# A helical minibinder for a Lysinibacillus phage tail assembly protein

The surface this binder covers on the Lysinibacillus phage tail assembly protein is mostly helical, with aliphatic and aromatic side chains bordered by charged residues and loops. The binder, 78 residues long, starts with its first and third helices against it. All structures and outcomes here are computed, and none comes from an experiment.

Target sequence: MGKKEIKQVEVINENRLEKVFNEEGLENVIPLKRPVIFDGETFNEIVLDFEDMTGTDIEKAEAQFNAENPQNSLVMVKEMSKPFLAIVAAKAAKVHVDLIRSLSAPDYAKITTRTSFFLLSGK

Starting binder: SFSREERQEIIRVVKKKLIKELLSQLARNNGKVDRSELEALRQEMLSEAGGDEELRALIIVTFDYASERYLEVIEANQ

Predicted complex (target, then binder):
Amino acid sequence: MGKKEIKQVEVINENRLEKVFNEEGLENVIPLKRPVIFDGETFNEIVLDFEDMTGTDIEKAEAQFNAENPQNSLVMVKEMSKPFLAIVAAKAAKVHVDLIRSLSAPDYAKITTRTSFFLLSGK
Amino acid sequence: SFSREERQEIIRVVKKKLIKELLSQLARNNGKVDRSELEALRQEMLSEAGGDEELRALIIVTFDYASERYLEVIEANQ
Repeated sequence: MGKKEIKQVEVINENRLEKVFNEEGLENVIPLKRPVIFDGETFNEIVLDFEDMTGTDIEKAEAQFNAENPQNSLVMVKEMSKPFLAIVAAKAAKVHVDLIRSLSAPDYAKITTRTSFFLLSGK
Repeated sequence: SFSREERQEIIRVVKKKLIKELLSQLARNNGKVDRSELEALRQEMLSEAGGDEELRALIIVTFDYASERYLEVIEANQ
């Protein structure tokens, strides 16, 4: 088993896994497990356009986050705050934040985790 | 706060450890991944970071995002 499974693992090898993450592996189009209807429009996916985001977009997201709850200004690592990440994701997708917050828990987690990685890594 | 180069190095280290663990598990566990062992690796990295909140955040996010991406590829090939 180990010798044959090593050959199967070699199809899934270090180079294969590095490609998933580094070149085409950052997932900016998030397919939804099922369509979501918001304001009369059907969404089958969320497209996160991080490349066009500016520092102004982040500052606006912070202002919106603070406006939602005054105590949010006390949050030290906003890049790990799901409510903040939802706002940033909504700006990247050019949708209302209520759409992002209405997604299934797994889809919401996937989108907010991808967004957190963008904020912390720059990618 | 970390420079851009420091962030990339931390990300590379997390990815390298994660890839090494995943390949090891695939080899010893008949092509399957034991998520409890992934969680153990995650906690080991966080323990090494101690109370450095920025480092912990970068580790958590990198590990969680990378592991789900790698698992999607691994599971699609089964």

Each mutant is built on the current lead and compared with it. Mutations are always in the binder, and target residues are marked as such.

## E68M and N77A

On helix 3, E68 has no steady partner and N77 rests on target I12. Checked in silico, the pair looks like an upgrade and becomes the current lead. M68 lies against target K110 and T113, while A77 keeps the I12 contact. Methionine's flexible, nonpolar chain plausibly suits the hydrocarbon parts of lysine and threonine, though the mutations are not tested separately.

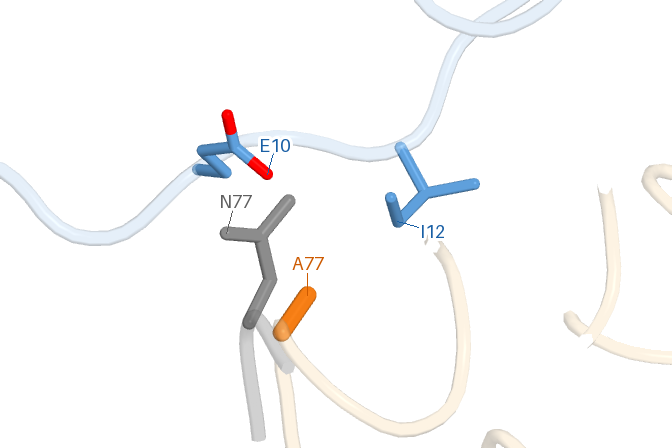
N77A near target E10 and I12, with the old side chain gray, the new one orange and target residues blue. Dashes in these pictures mark polar contacts in a single prediction; the text counts only contacts that most of the models share.

## Y65I and R69K

Y65 sits among target F21, L26, T113, R114 and F117 and hydrogen-bonds to the E27 backbone. R69 bonds to the target backbone at V20 and G25 and forms a salt bridge with E27. Predicted affinity after these mutations stands below the current lead's. I65 keeps the same packing partners and K69 the salt bridge, but their backbone hydrogen bonds vanish. Bulk and charge alone seem insufficient here.

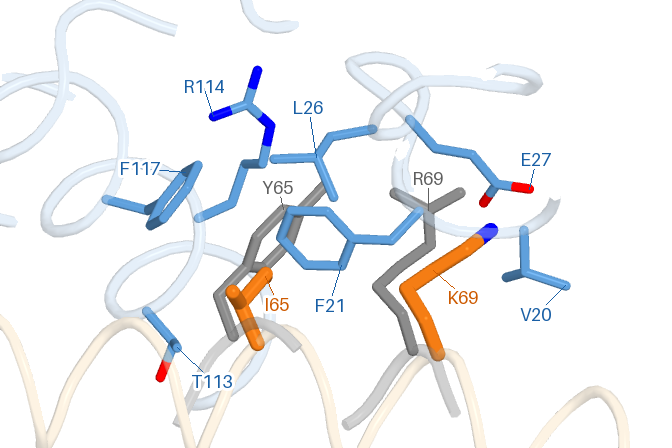
Y65I and R69K with target V20, F21, E27, T113 and F117.

## L26F, A66T and R69H

Binder L26 touches target I12, A66 touches target F21, and R69 ties down the target's G25–E27 loop. Modelling suggests that this mutant greatly hinders recognition. F26 shifts to target N13, T66 has no steady contact, and H69 only grazes target V20 and E27. Histidine probably lacks the reach and charge to replace arginine, and binder I19 loses its packing too.

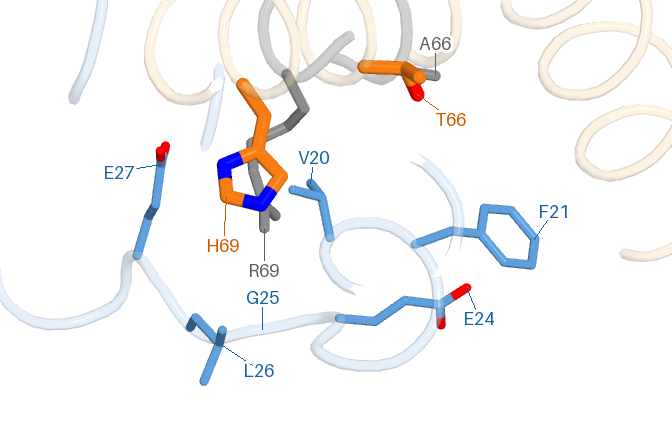
R69H and A66T near target V20, F21, G25 and E27.

## R7K, M68E and V73E

R7 brushes target L120 and S121, M68 covers target K110 and T113, and V73 touches target R16. So mutated, the binder is predicted to bind less strongly. K7 bonds to the target's L120 backbone, and E73 forms a salt bridge with target R16 while contacting L17 and V20. E68, however, scarcely reaches the target, and the lost methionine packing may outweigh those additions.

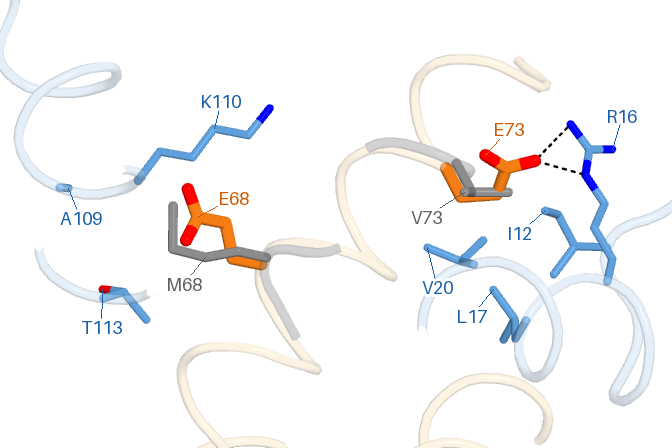
V73E and M68E with target R16, L17, V20, K110 and T113.

## R42K and M68E

R42, on helix 2, has no steady target contact, whereas M68 meets target K110 and T113. This mutant is expected to bind less tightly than the current lead. K42 also stays clear, and E68 touches only target K110, without a salt bridge. Position 68 is the likelier cause, suggesting that this spot favors nonpolar cover over an opposite charge.

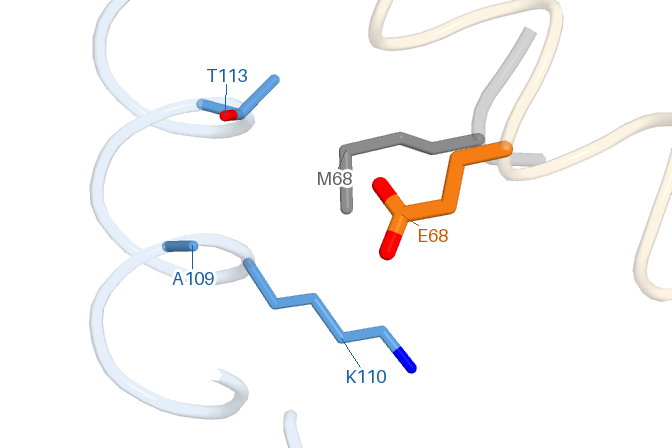
M68E beside target A109, K110 and T113.

## Q8E, K16N and M68E

Binder Q8 grazes target K123, K16 forms salt bridges with target E14 and E18, and M68 lies over target K110 and T113. In silico, the combination looks like a downgrade. E8 remains marginal, N16 loses the salt bridges, and E68 again misses target T113. Either loss could contribute.

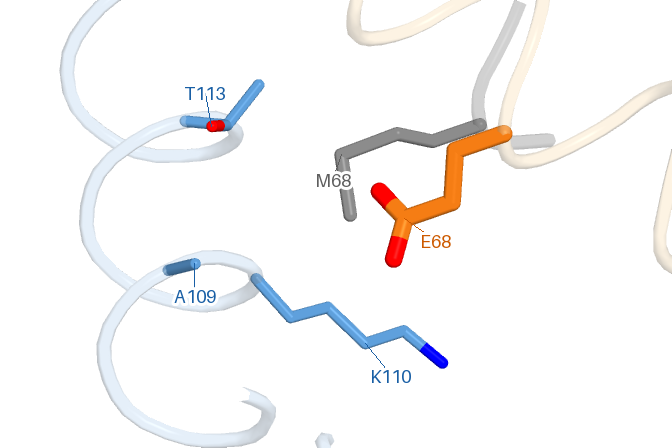
M68E and target residues A109, K110 and T113.

## K15A and K16R

On helix 1, K15 leans on target F21 and K16 pairs with target E14 and E18. Computed affinity stands about level with that of the current lead, which stays. A15 still touches the ring and R16 preserves the salt bridges, so a long side chain at 15 appears dispensable in this setting.

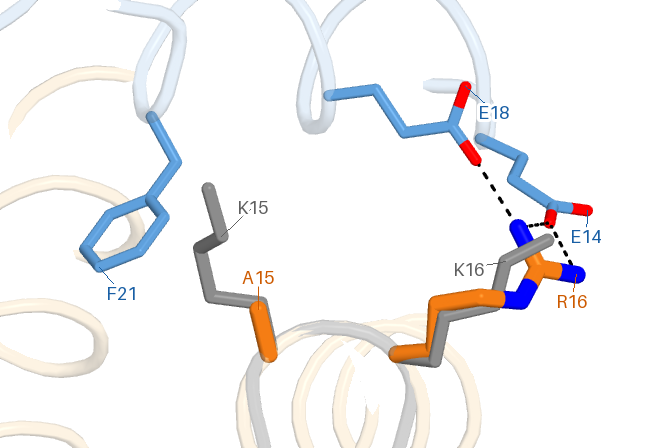
K16R and K15A with target E14, E18 and F21.

## Q8D, Y65D and V73I

Binder Q8 lightly contacts target K123, Y65 fills the site around target F21 and F117, and V73 meets target R16. The model suggests that these mutations severely impair recognition. D8 gains a salt bridge with target K123, and I73 moves to target V20 and E24. D65 retains only target R114 and F117. A short, charged side chain in this largely nonpolar site is the likeliest problem.

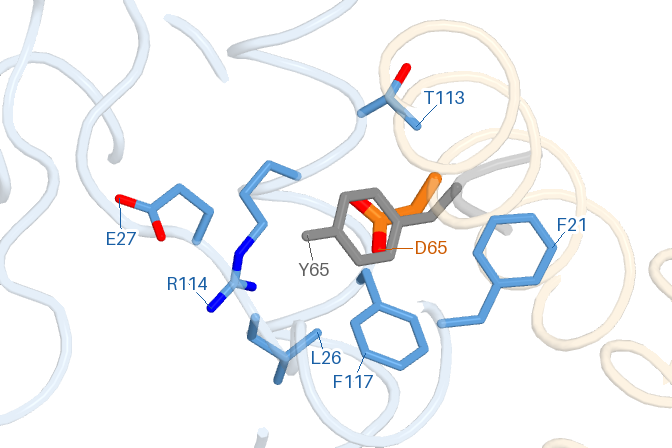
Y65D among target F21, L26, E27, T113, R114 and F117.

## L26F, D64Y and Y70M

Binder L26 contacts target I12, D64 skims target T113, and Y70 lies across target L17, V20 and F21. With these changes, binding is predicted to be much weaker. F26 and Y64 keep much the same contacts, but M70 loses target F21, and binder M68 slips off target T113. A broad ring may cover the patch under position 70 better than a thin chain.

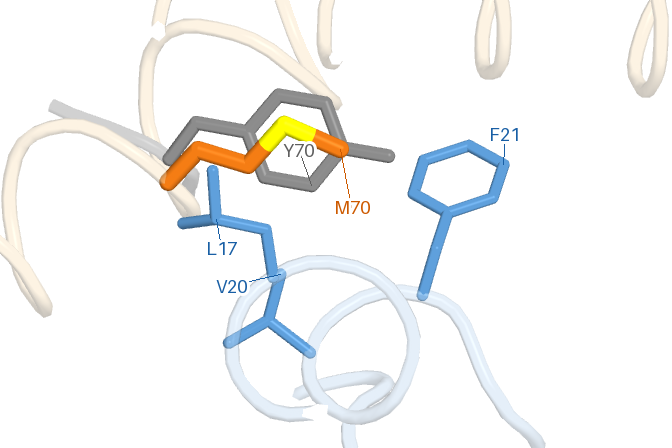
Y70M over target L17, V20 and F21.

## K16P, D64E and V73A

K16 pairs with target E14 and E18, D64 hardly reaches target T113, and V73 touches target R16. This mutant is expected to hold the target less tightly than the current lead. E64 gains a hydrogen bond to target T113, but A73 trades target R16 for V20 and P16 loses the salt bridges. Proline may also distort helix 1.

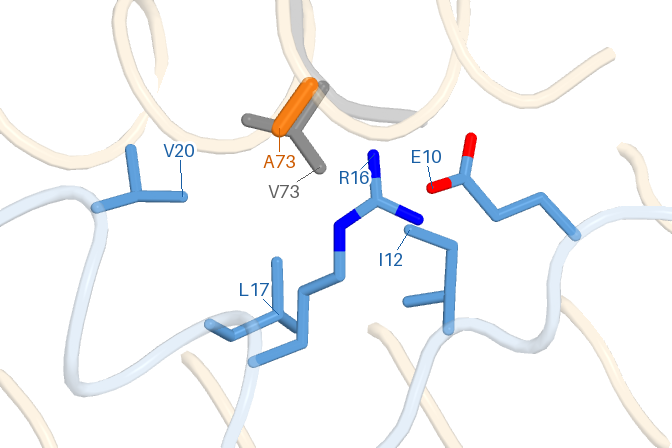
V73A near target I12, R16, L17 and V20.

## I19G and D64K

I19 nestles against target E14, L17 and E18, while D64 sits just off target T113. Checked computationally, the pair looks like a step down. G19 keeps only a trace of contact with target L17, and K64 reaches target T113 but approaches the like-charged target K82. Lost packing, a floppier helix and repulsion could all contribute.

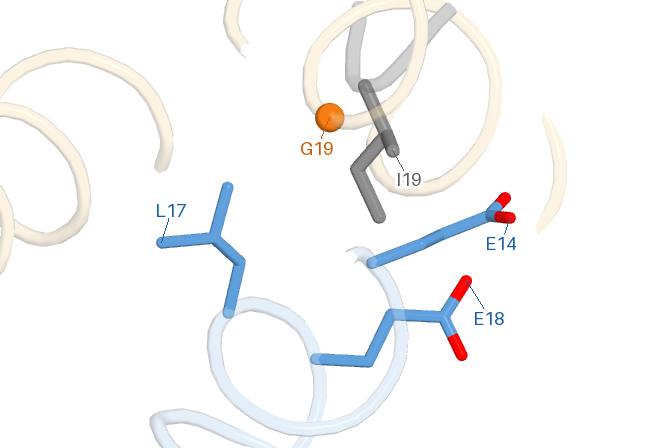
I19G facing target E14, L17 and E18.

## R7K, Y70F and V73E

R7 grazes target L120 and S121, Y70 covers target L17, V20 and F21, and V73 touches target R16. Predicted affinity rises above the current lead's, and this mutant takes its place. K7 bonds to the target's L120 backbone, F70 keeps the tyrosine's partners, and E73 adds a salt bridge to target R16 and packing against L17 and V20. R7K and V73E fared poorly alongside M68E, which suggests that losing methionine was the trouble then, although Y70F may also help now.

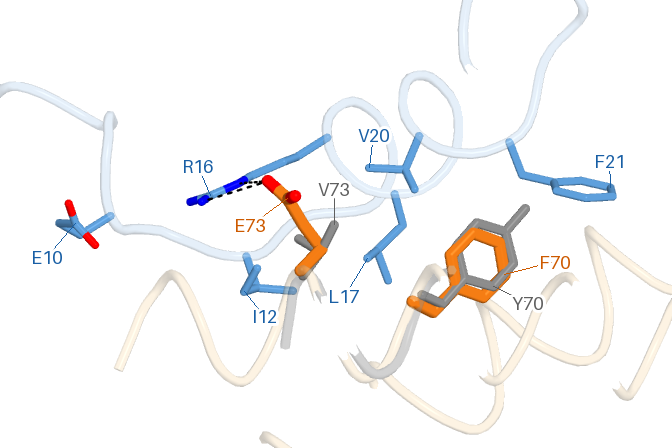
V73E and Y70F with target R16, L17, V20 and F21.

## F70V and E72W

F70 spans target L17, V20 and F21, and E72 forms a salt bridge with target K110 despite lying near target E27. Our model suggests that the pair sharply reduces recognition. V70 reaches only target L17, and W72 touches target K110 without the charge pairing. As with Y70M, removing the ring probably leaves the nonpolar patch poorly covered.

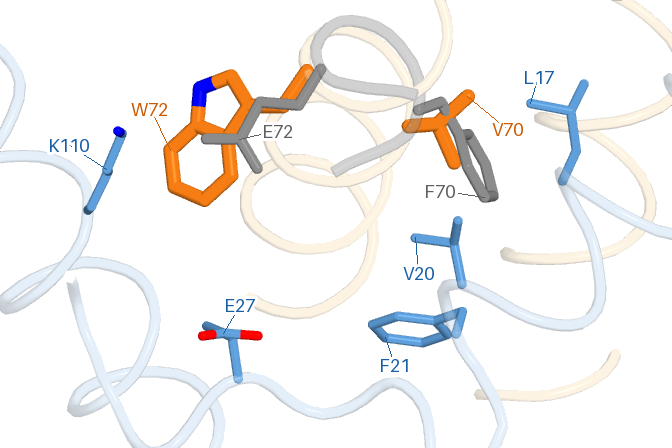
F70V and E72W with target L17, V20, F21, E27 and K110.

## K15R and A66L

Both K15 and A66 touch target F21, and K15 also bonds to its backbone. After these mutations, the binder is predicted to bind less strongly. R15 trades that bond for a salt bridge with target E18. L66 still meets target F21, but binder T62 and Y65 lose it, so the larger side chain may crowd its neighbors.

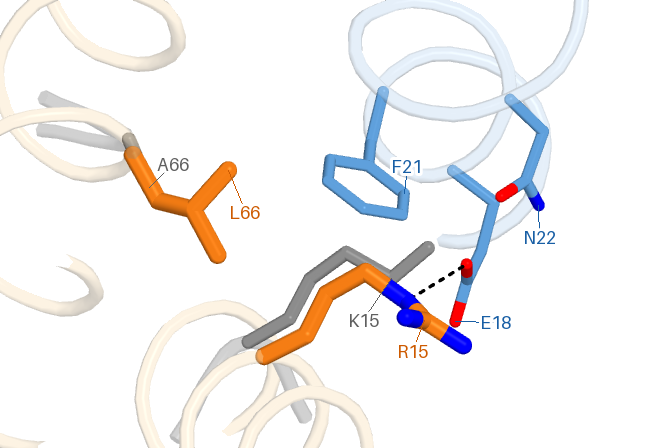
K15R and A66L around target E18, F21 and N22.

## M68W and I74L

M68 now extends over target A109, K110 and T113, and I74 touches target I12. This mutant is expected to bind far less tightly than the current lead. L74 keeps its partner, but W68 contacts only target K110. A rigid indole may fit this surface less well than methionine, though the contacts do not fully explain so large a drop.

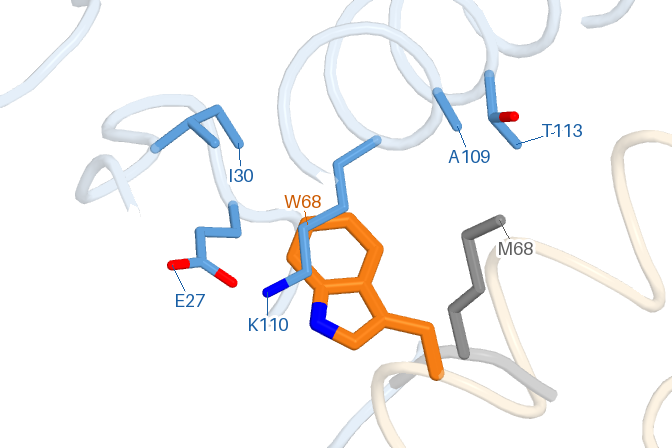
M68W near target E27, A109, K110 and T113.

## V61H, Y65H and A77K

V61 sits against target S116, F117 and L120, Y65 fills the neighboring site, and A77 touches target I12. In silico, this looks like a major downgrade. The binder has no reliable predicted placement, so new contacts cannot be assigned. Polar histidines in the nonpolar center of the interface are a plausible cause.

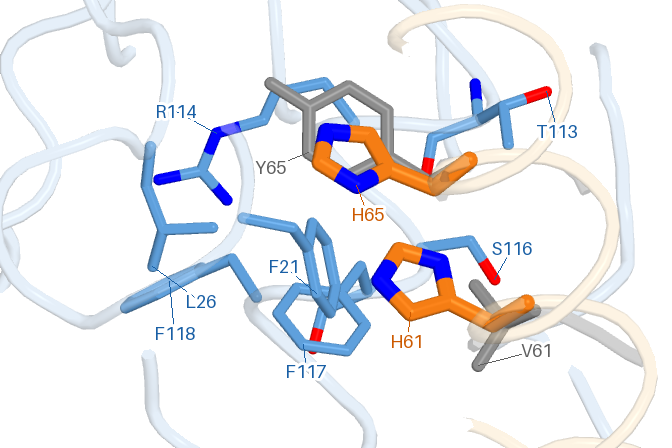
V61H and Y65H, overlaid on the earlier design's pose, near target F21, T113, S116 and F117.

## Q8D, R42K and E53V

Binder Q8 grazes target K123, while R42 and E53 have no steady partners. Computed affinity stands above that of the current lead, and the mutant is carried forward. D8 forms a salt bridge with target K123, V53 brushes target V77, and K42 stays clear. The salt bridge is the most evident explanation, and Y65D may have masked its value earlier, but Q8D is never tested alone.

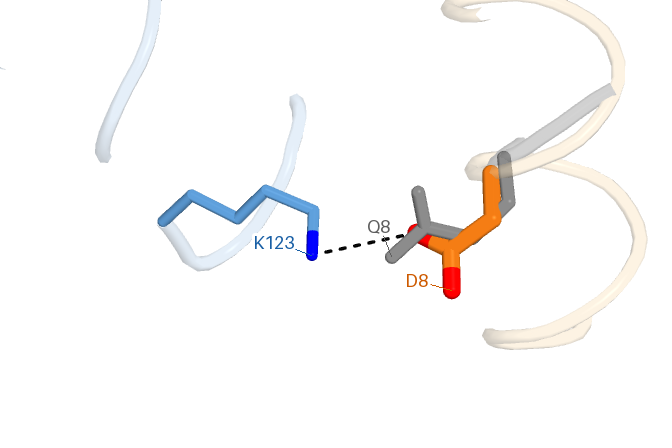
Q8D beside target K123.

## K16L, R69Y and E73Q

K16 now only skims target E14, R69 binds target G25 and E27, and E73 pairs with target R16. Modelling suggests that these mutations hinder recognition. L16 settles against target E14 and E18, and Y69 against target F21 and G25, but R69's polar bonds disappear and Q73 has no steady contact. The added packing apparently cannot replace the lost charge pairing.

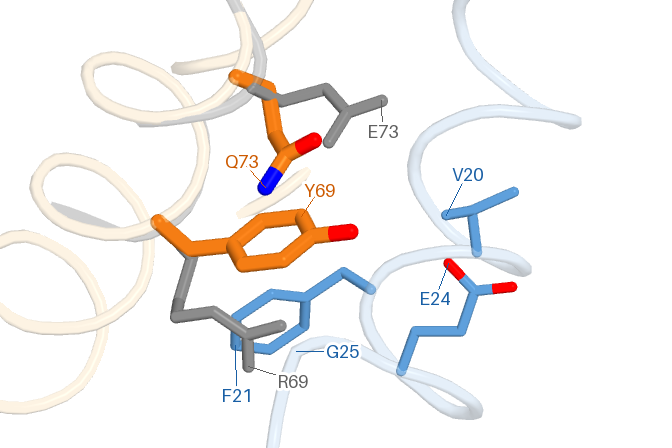
R69Y and E73Q near target V20, F21, E24 and G25, with the old binder overlaid on the new pose.

## I60W and M68H

I60 touches target M80, and M68 covers target A109, K110 and T113. With these substitutions, binding is predicted to be weaker. W60 finds no new partner, and H68 keeps only target K110. Like glutamate and tryptophan, histidine seems unable to match methionine's coverage.

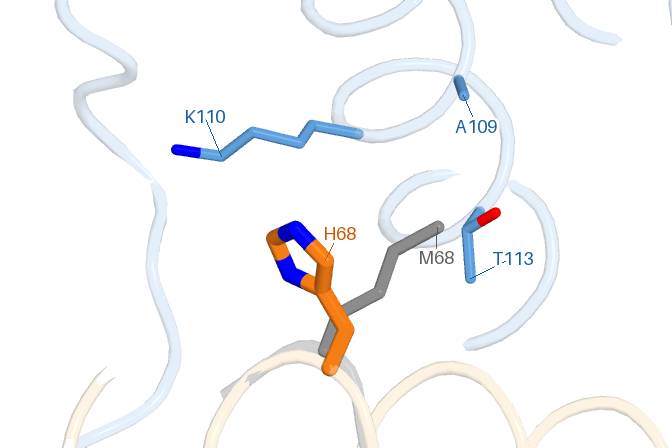
M68H facing target A109, K110 and T113.

## The resulting design

The best design carries R7K, Q8D, R42K, E53V, E68M, Y70F, V73E and N77A. It is predicted to bind far better than the starting binder, and its interface is modelled with confidence.

Final binder: SFSREEKDEIIRVVKKKLIKELLSQLARNNGKVDRSELEALKQEMLSEAGGDVELRALIIVTFDYASMRFLEEIEAAQ

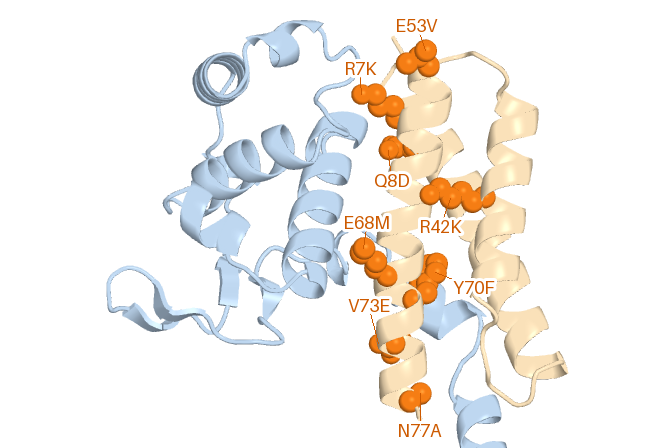
The whole final complex, with the target pale blue, the binder pale orange and side chains that differ from the start as orange spheres.

## What this target wants

The predictions favor a nonpolar center carried by helix 3, although every mutant combines changes, so each preference is an inference. They favor tyrosine at 65 against target F21, F117 and the E27 backbone, and an aromatic ring at 70 over target L17, V20 and F21. Methionine at 68 suits target A109, K110 and T113. Binder V61, I19 and a small A66 complete the packing.

At the rim, the models favor well-placed polar partners: binder R69 for target G25 and E27, E72 for target K110, E73 for target R16, D8 for target K123, and K7 for the target's L120 backbone.

They disfavor short or charged replacements at 65, loss of the ring at 70, glutamate or rigid rings at 68, any tested substitute for R69, and glycine or proline in helix 1. A new salt bridge at the edge is not predicted to make up for poorer packing in the center.